# Mutations in a minibinder against a bacterial alpha-ketoglutarate-dependent sulfate ester dioxygenase

Target dioxygenase: MSSKHFEIKPVAGRIGAKLIGVDLSSNLSDEVIADIRKALVFYKVIFFRNQNLDADGQLAFARRFGETTTAHPTVPSLANQPHVLDLDYSRTESRANNWHTDVTFVDRPPLGSVLRAVTIPPIGGDTVWANSVTAYQDLPVHLRDLADTLWAVHSNKYDYAEAAVELSEQQKEYRKTFTSTVYETLHPIVRVHPESGERGLFIGGFVRQIKGLSQTESNDIIRLLQSYVTRLENTVRWKWKEGDVAFWDNRATQHYAIADYGTQPRRVQRVTIAGDLPVSIDGTPSQAVKGDSSAYTPALAAVGVV

Starting 71-residue minibinder: SDESENGMLSGKEQLEVFDRAVEELEEKGVEMTKKILKVTAWSVILLAQEGLTVEQATRNTVRMVEEYEAQ

Co-folded model of the target and the binder:
């Protein structure tokens, strides 16, 4: 794809492009924004080097693509809610990451995210994205036919071991708020992209069980499908530099942050854009099963405004 | 999808982050209203997938809640 407003340089053969000649801190025209959105949908993740951008400018840029999500599911009457997630990996060695698509335990998972490099170690800390659309296209016909029919529960549910630790009555009461914050959503395994119409595998780190199958059957099928997503041919690896911004399509990708920089400082800031209710190949939408996530994706911003 | 196998904070680890963040916020004078507890809980949930340790996730949660409180 091409643009008259900026240069597009593909990074990997199936995913990822660098957009050259765009200043994200500037007043970008609607035509430039439309071309950036087209590049996002086409390349699944897009990169911008040498940006002189702060948190306010990052937020303003992200808001050109839809309503940004908050860290708190509150009524939209709060004007100055924090919308920038600050990820600071300092002081201890970070843990290994996992392949995931962000926040798929809610009924309207994010459209995408804008990530800005704040502090980058000289070596290590690369991020990898995988194209779920090309993964779907790689499936042998019988696996594709099977995947086309499948639905799975995604959840943030966790198993708490009641600790031997003595808790005050106040601590027990506070914990109830956390342990009651559970979301479960039934999503299609094959999601139709709302802008391109492309079919992609919609799985990742929050998928728990395929509807109508045993846990063992679910785990085996999910692992098999995941193996197509993470084929090296479907991936792009980005070596971060300070001043870098990445913008990815959460509807069509998984990603993995490589933890290979020891105790060296790494800090990134993320703004997340509200997404749509996923739709299967027959037009059937996802369904929330547990938890009220409506405050996470306000209705006006649910589909993004272009 | 398994506990810490996927690099995600386990349920036990997420609860530890929540407890430590609440304790630190109280020490900083933040009133732990129902609203603030919900913001804290959601912050921990969002951070669970990010490859952070318990210590890192606690610091990031406290910062997020402080920013929310400052409005």
């Amino acid at each position: 794809m091409s643009s008259k407003h900026f240069e597009i340089k593909p990074v990997a053969g199936r995913i990822g492009a660098k957009l050259i000649g765009v200043d994200l801190s500037s007043n970008l025209s609607d035509e430039v924004i439309a071309d950036i959105r087209k590049a996002l949908v086409f390349y699944k993740v897009i990169f911008f080097r040498n940006q002189n951008l702060d948190a306010d400018g990052q937020l303003a840029f992200a808001r050109r693509f839809g309503e940004t999500t908050t860290a708190h599911p509150t009524v939209p009457s709060l004007a100055n809610q924090p919308h920038v997630l600050d990820l600071d990996y300092s002081r201890t060695e970070s843990r290994a990451n996992n392949w995931h698509t962000d926040v798929t335990f809610v009924d309207r998972p994010p459209l995408g995210s804008v990530l800005r490099a704040v502090t980058i170690p000289p070596i290590g800390g690369d991020t990898v994205w995988a194209n779920s659309v090309t993964a779907y296209q790689d499936l042998p016909v019988h696996l594709r036919d099977l995947a086309d029919t499948l639905w799975a529960v995604h959840s943030n549910k966790y198993d708490y071991a009641e600790a031997a630790v003595e808790l005050s009555e106040q601590q027990k009461e506070y914990r109830k708020t956390f342990t009651s914050t559970v979301y479960e959503t039934l999503h299609p395994i094959v999601r139709v992209h709302p802008e391109s119409g492309e079919r992609g595998l919609f799985i990742g780190g929050f998928v728990r069980q395929i509807k109508g199958l045993s846990q063992t059957e679910s785990n085996d099928i999910i692992r098999l499908l995941q193996s197509y997503v993470t084929r090296l041919e479907n991936t792009v690896r980005w070596k971060w530099k300070e001043g870098d911004v990445a913008f990815w399509d959460n509807r069509a990708t998984q990603h993995y942050a490589i933890a290979d920089y020891g105790t060296q400082p790494r800090r990134v800031q993320r703004v997340t854009i509200a997404g749509d209710l996923p739709v299967s190949i027959d037009g059937t939408p996802s369904q929330a099963v547990k938890g009220d996530s409506s405050a996470y994706t306000p209705a006006l911003a649910a589909v993004g405004v272009v | 999808s398994d506990e810490s196998e996927n690099g995600m904070l386990s349920g036990k680890e997420q609860l530890e982050v929540f407890d430590r963040a609440v304790e630190e916020l109280e020490e900083k004078g933040v009133e732990m209203t129902k609203k603030i507890l919900k913001v804290t809980a959601w912050s921990v949930i969002l951070l669970a997938q990010e490859g952070l340790t318990v210590e890192q996730a606690t610091r990031n949660t406290v910062r997020m809640v402080e920013e929310y409180e400052a409005q």

Helices 1 and 2 of the binder lay against the target helix bearing Tyr174, Arg175 and Phe178, and the binder's Trp42 sat among the target's Ala71, Pro73, Phe105, Tyr183 and Tyr296. The binder's central loop (residues 49–53) and helix 3 followed the target from Leu85 to Arg95, while its N-terminal loop reached Arg95, Asn98 and Phe206.

No laboratory measurements were made; all structures and outcomes were computed. Each mutant was compared with its parent, the best design up to that point.

## Helix packing and the central loop

The first mutant changed Lys12 to Phe in helix 1 and Ile45 to Ala in helix 2. Lys12 had only grazed the target's Asp159, whereas Ile45 had packed against its Phe105, Asn156 and Thr181. By the model's reckoning, this mutant was a weaker binder than the parent. Phe12 reached the target's Ala161 and Ala163, but Ala45 barely met Asn156. The lost hydrophobic filling was a plausible cause, although neither mutation was tested alone.

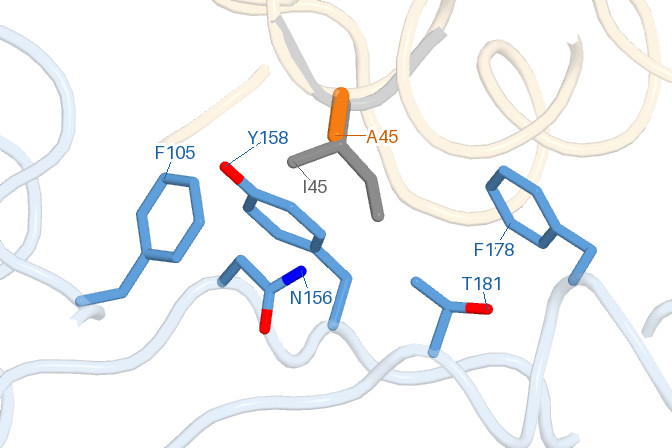
Ile45 to Ala, with the old side chain in gray, the new one in orange, and target residues including Phe105, Asn156 and Thr181 in blue. In every panel, a dashed line is a polar contact in that particular model; the text follows the consensus of the predictions, so the two can differ.

Leu15 to His was paired with Glu50 to Thr. In helix 1, Leu15 had rested on the target's Tyr160, Arg175 and Phe178; in the central loop, Glu50 had contacted its Leu87 and Tyr89 and formed a salt bridge with Arg270, despite lying near the acidic Asp102. The model expected diminished binding. His15 traded Tyr160 for Tyr158 and Thr179, and Thr50 lost the salt bridge. Either the more polar ring in an aromatic patch or the missing charge could have been responsible.

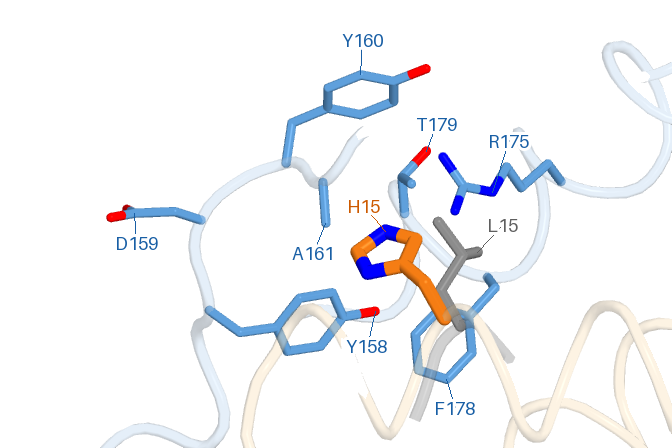
Leu15 to His, near the target's Tyr158, Tyr160, Arg175 and Phe178.

Another mutant combined Glu50 to Val with Arg59 to Met. Glu50 had paired with the target's Arg270, and Arg59, in helix 3, had paired with its Asp88 and hydrogen-bonded to Ser90, close to the like-charged Arg91. The predicted interaction was weakened. Val50 kept the Leu87 and Tyr89 contacts and Met59 lay against Asp88 and Arg91, but neither could form a salt bridge. The starting design remained the parent.

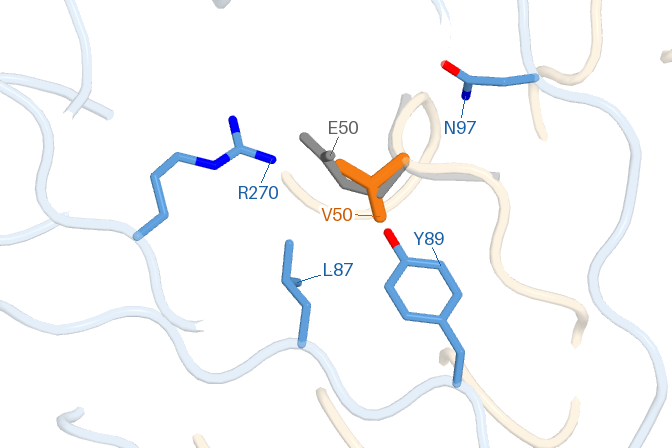
Glu50 to Val, near the target's Leu87, Tyr89 and Arg270.

## The N-terminal loop

Met8, which had packed on the target's Phe206 and made a backbone hydrogen bond to its Arg95, was changed to Phe. This appeared in the model to enhance binding. Phe8 kept those contacts and added the target's Asn98, His100 and Gly205, suggesting that a broad, rigid ring filled the site better than a flexible chain. This mutant became the parent.

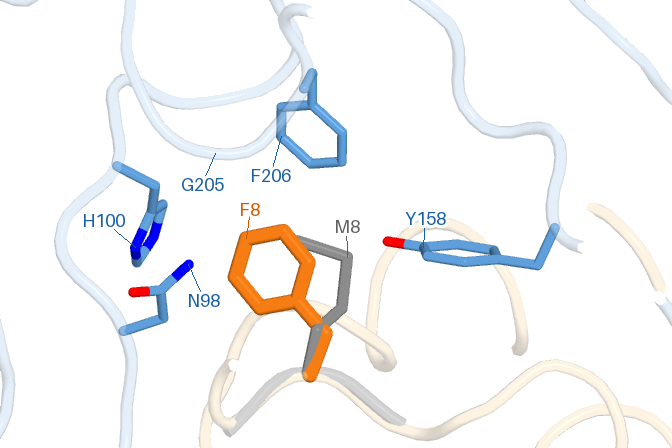
Met8 to Phe, among the target's Asn98, His100, Gly205 and Phe206.

## Helix 3 and the adjoining loop

Glu55 to Asp shortened a helix 3 residue that, in this parent, only brushed the target's Ser90, Arg91 and Thr92. Predicted affinity was unchanged, and the mutation was not kept. Asp55 grazed Thr92 alone, consistent with a peripheral position.

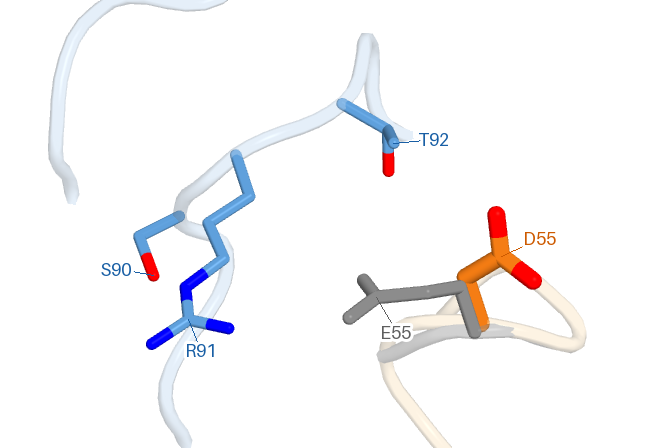
Glu55 to Asp, beside the target's Ser90, Arg91 and Thr92.

Gly51 to Leu added a side chain where the central loop had formed a backbone-to-backbone hydrogen bond with the target's Arg95. The model rated this mutant a weaker binder than the parent. Leu51 packed on the target's Asn97, but the Arg95 bond disappeared, and the binder's Gln49 lost its hydrogen bonds to Asn97 and Asp102. The loop probably relied on glycine's small size or backbone freedom.

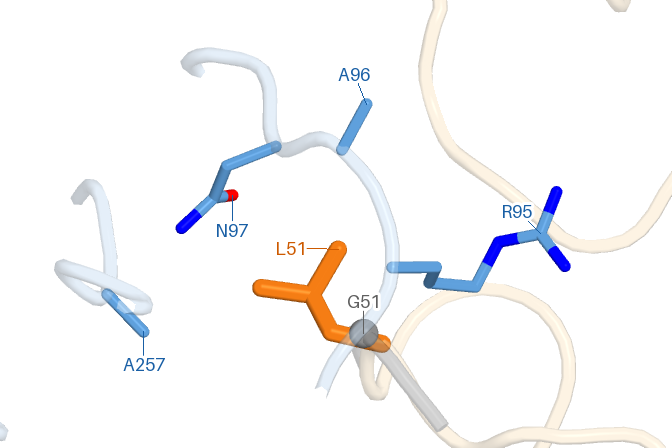
Gly51 to Leu, near the target's Arg95, Ala96 and Asn97.

Arg59 to Asp reversed the charge of the residue that had engaged the target's Asp88, Ser90 and Arg91. Binding was expected to be unaltered, and Arg59 stayed. Asp59 barely reached Arg91, so relief of repulsion there may have offset the lost bonds. This tolerance pointed toward Glu50 as the costlier loss in the Val50/Met59 mutant, without proving it.

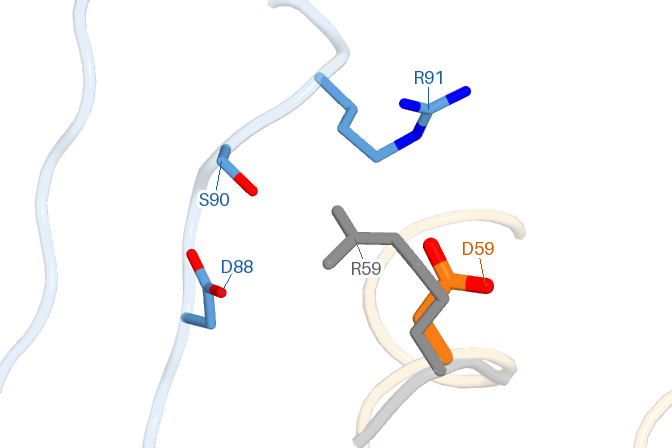
Arg59 to Asp, beside the target's Asp88, Ser90 and Arg91.

Farther along helix 3, Met64 to Glu was combined with Glu67 to Arg. Met64 had contacted the target's His72 and Leu85, while Glu67 had no steady partner. The modelled interaction was strengthened, and both mutations were carried forward. Glu64 retained the old contacts and added a hydrogen bond to the backbone of the target's Asp86; Arg67 lightly touched Val84 and Asp86. The new bond or the positive charge near Asp86 could have helped, but their effects were not separated.

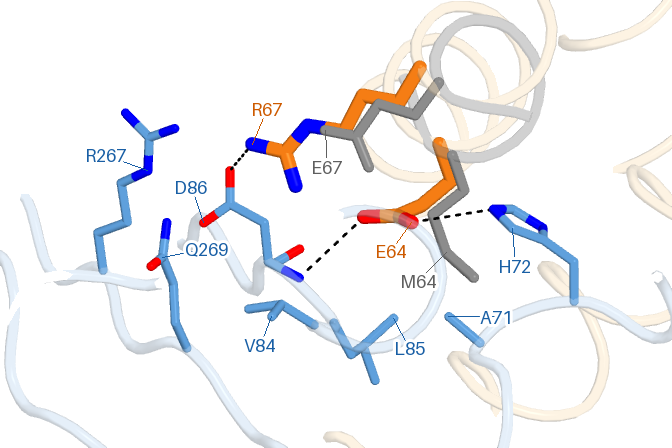
Met64 to Glu and Glu67 to Arg, near the target's His72, Val84, Leu85 and Asp86.

Gly51 to Leu was then tested together with Leu52 to Met. Gly51 had bonded to the backbone of the target's Arg95, and Leu52 had rested on its Tyr89. The pair appeared in the model to impair binding. Leu51 met the target's Asn97 and Ala257, and Met52 added Leu87, yet the Arg95 bond was again absent. The extra packing apparently did not make up for replacing the glycine.

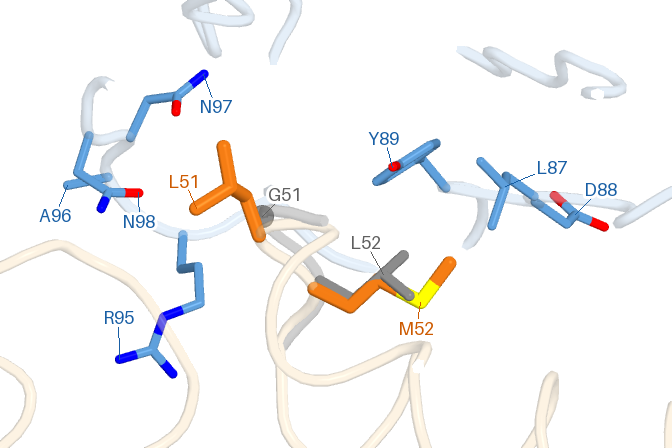
Gly51 to Leu and Leu52 to Met, near the target's Leu87, Tyr89, Arg95 and Asn97.

## The N-terminal region and helix 3

Asp2 to Val was paired with Gln14 to Tyr. Asp2 had made no lasting target contact, and Gln14, in helix 1, had packed against the target's Tyr158 and Phe178. Predicted affinity fell sharply. Val2 stayed off the target and Tyr14 had the same partners as before, so the contacts did not explain the drop.

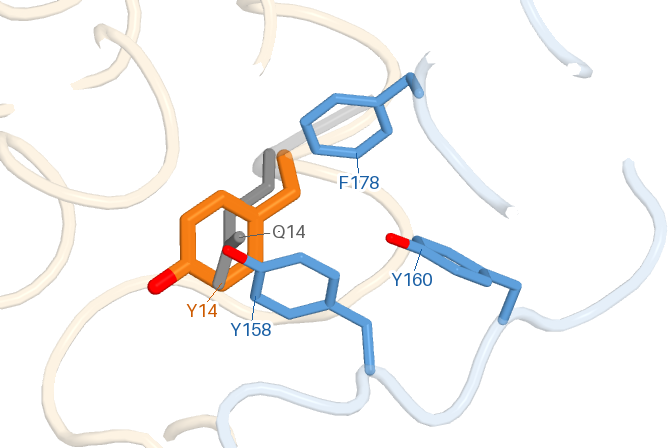
Gln14 to Tyr, near the target's Tyr158, Tyr160 and Phe178.

In helix 3, Glu55 to Asp was combined with Glu64 to Tyr. Glu55 had skimmed the target's residues 90–92, and Glu64 had contacted its His72, Leu85 and Asp86 backbone. By the model's reckoning, the mutant bound about as well as the parent, which was retained. Asp55 remained marginal, while Tyr64 packed on the target's Ala71 and Pro82 and hydrogen-bonded to the Pro82 backbone. One set of contacts seemed to substitute for another.

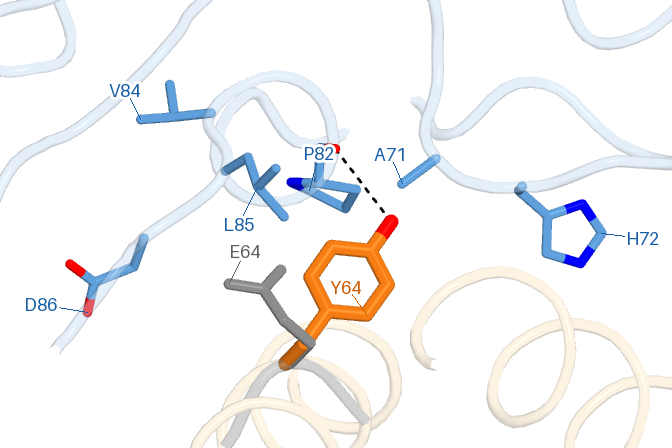
Glu64 to Tyr, near the target's Ala71, His72, Pro82, Leu85 and Asp86.

Leu9 to Ala was made alongside Glu55 to Leu. Leu9, in the N-terminal loop, had packed on the target's Arg95, whereas Glu55 had only slight contacts. The model expected greatly diminished binding. Ala9 lost Arg95 and merely grazed the target's Tyr158, the binder's Phe8 lost His100 and Gly205, and Leu55 hardly touched Thr92. Leu9 may have held the loop in place, though removing the charge at position 55 could also have contributed.

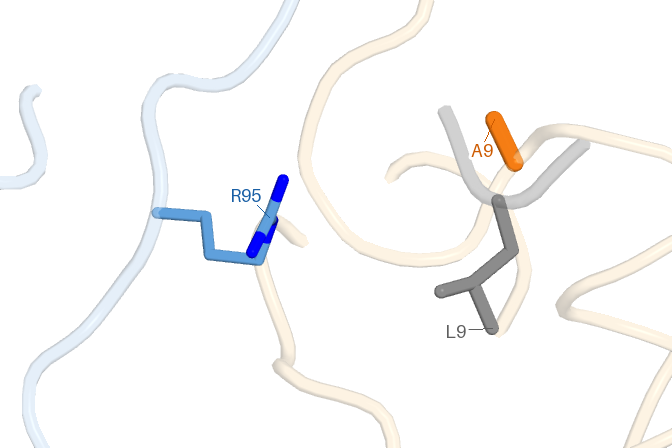
Leu9 to Ala, beside the target's Arg95.

## The central loop and helices 1 and 2

Gln49 to Ala and Thr53 to Ser trimmed the central loop. Gln49 had packed on the target's His100 and Phe206 and hydrogen-bonded to its Asn97, Asp102 and Val103; Thr53 had bonded to Thr92 and touched Ser94. The predicted interaction was strengthened, and this mutant became the parent. Ala49 kept only Asn97 and His100, and Ser53 only Thr92. The contacts offered no clear explanation, although smaller side chains may have eased crowding.

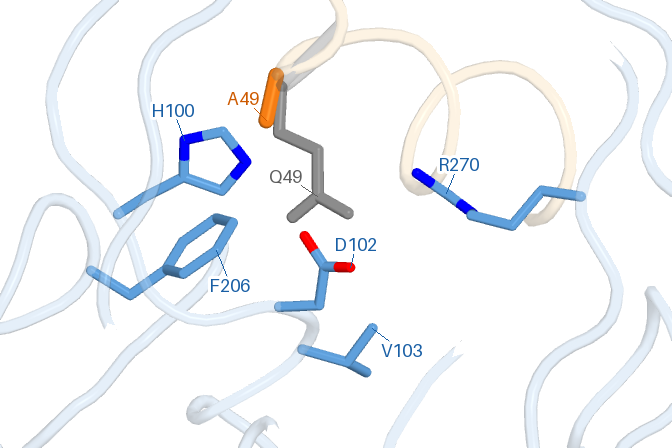
Gln49 to Ala, near the target's His100, Asp102, Val103 and Phe206.

Lys35, which had packed against the target's Val75 from helix 2, was changed to Arg. This appeared to leave modelled binding unaffected, so Lys35 stayed. Arg35 made the same contact, as might be expected of another long, basic side chain.

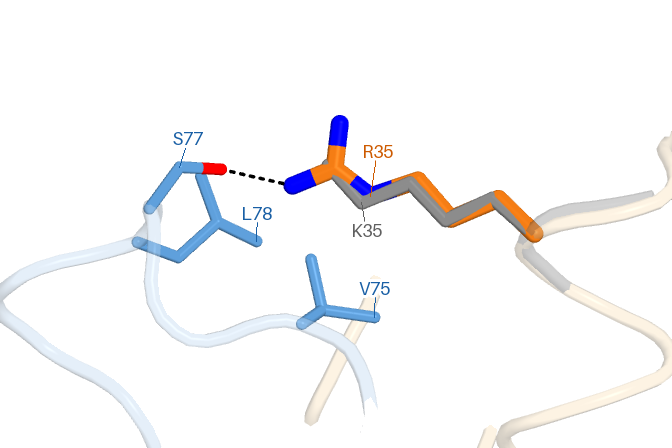
Lys35 to Arg, near the target's Val75, Ser77 and Leu78.

Leu15 to Ile was paired with Lys38 to Thr. Leu15 had packed on the target's Tyr160, Arg175 and Phe178, and Lys38, in helix 2, had made a backbone hydrogen bond to its His72. Predicted affinity was level with the parent's, and neither mutation was adopted. Ile15 kept the same partners, suggesting that either aliphatic residue suited the patch. Thr38 lost the bond and only brushed the target's Thr177.

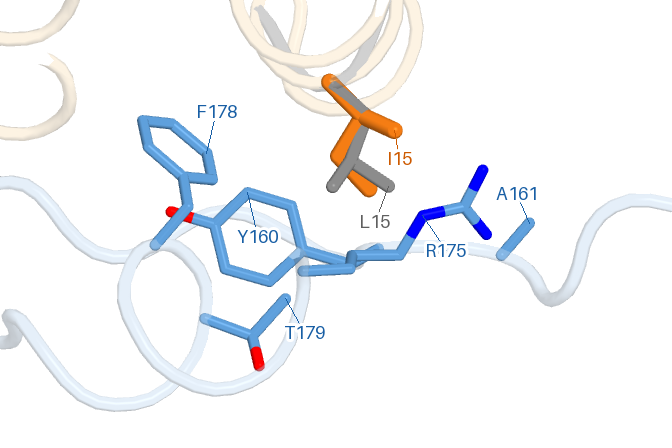
Leu15 to Ile, against the target's Tyr160, Arg175 and Phe178.

## The resulting design

The best design carried Met8 to Phe, Gln49 to Ala, Thr53 to Ser, Met64 to Glu and Glu67 to Arg. Its interface was confidently modelled, and it was predicted to bind far better than the starting design.

Final sequence: SDESENGFLSGKEQLEVFDRAVEELEEKGVEMTKKILKVTAWSVILLAAEGLSVEQATRNTVREVERYEAQ

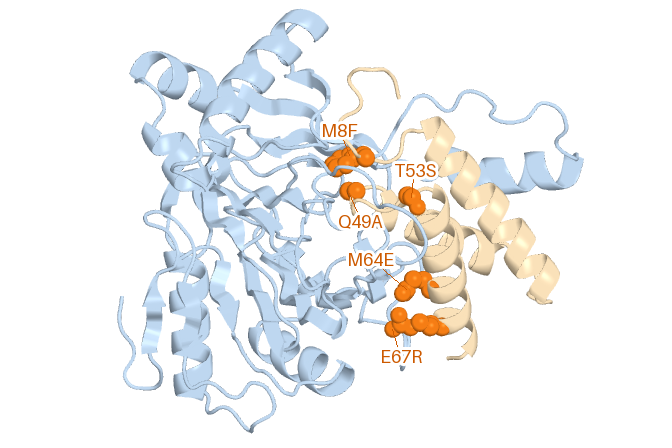
The whole final complex, with the target in pale blue, the binder in pale orange and side chains that differ from the start as orange spheres.

## What the predictions favored at this site

The predictions favored an aromatic ring at binder position 8, against the target's His100 and Phe206, and glycine at 51, bonded to its Arg95 backbone. Paired mutations gave less direct support for sizeable aliphatic residues at 9, 15 and 45, an acid at 50 facing the target's Arg270, small residues at 49 and 53, and Glu or Tyr at 64 alongside Arg67. The binder's Trp42 and Phe18 also carried the modelled interface but were never varied.

Binder positions 35, 38, 55 and 59 tolerated at least one substitution. The predictions argued against bulk at 51 and, more tentatively, against shrinking Leu9 or Ile45, placing His at 15, or neutralizing Glu50. They also strongly disfavored Val2 combined with Tyr14. Added contacts alone were an unreliable guide to predicted affinity.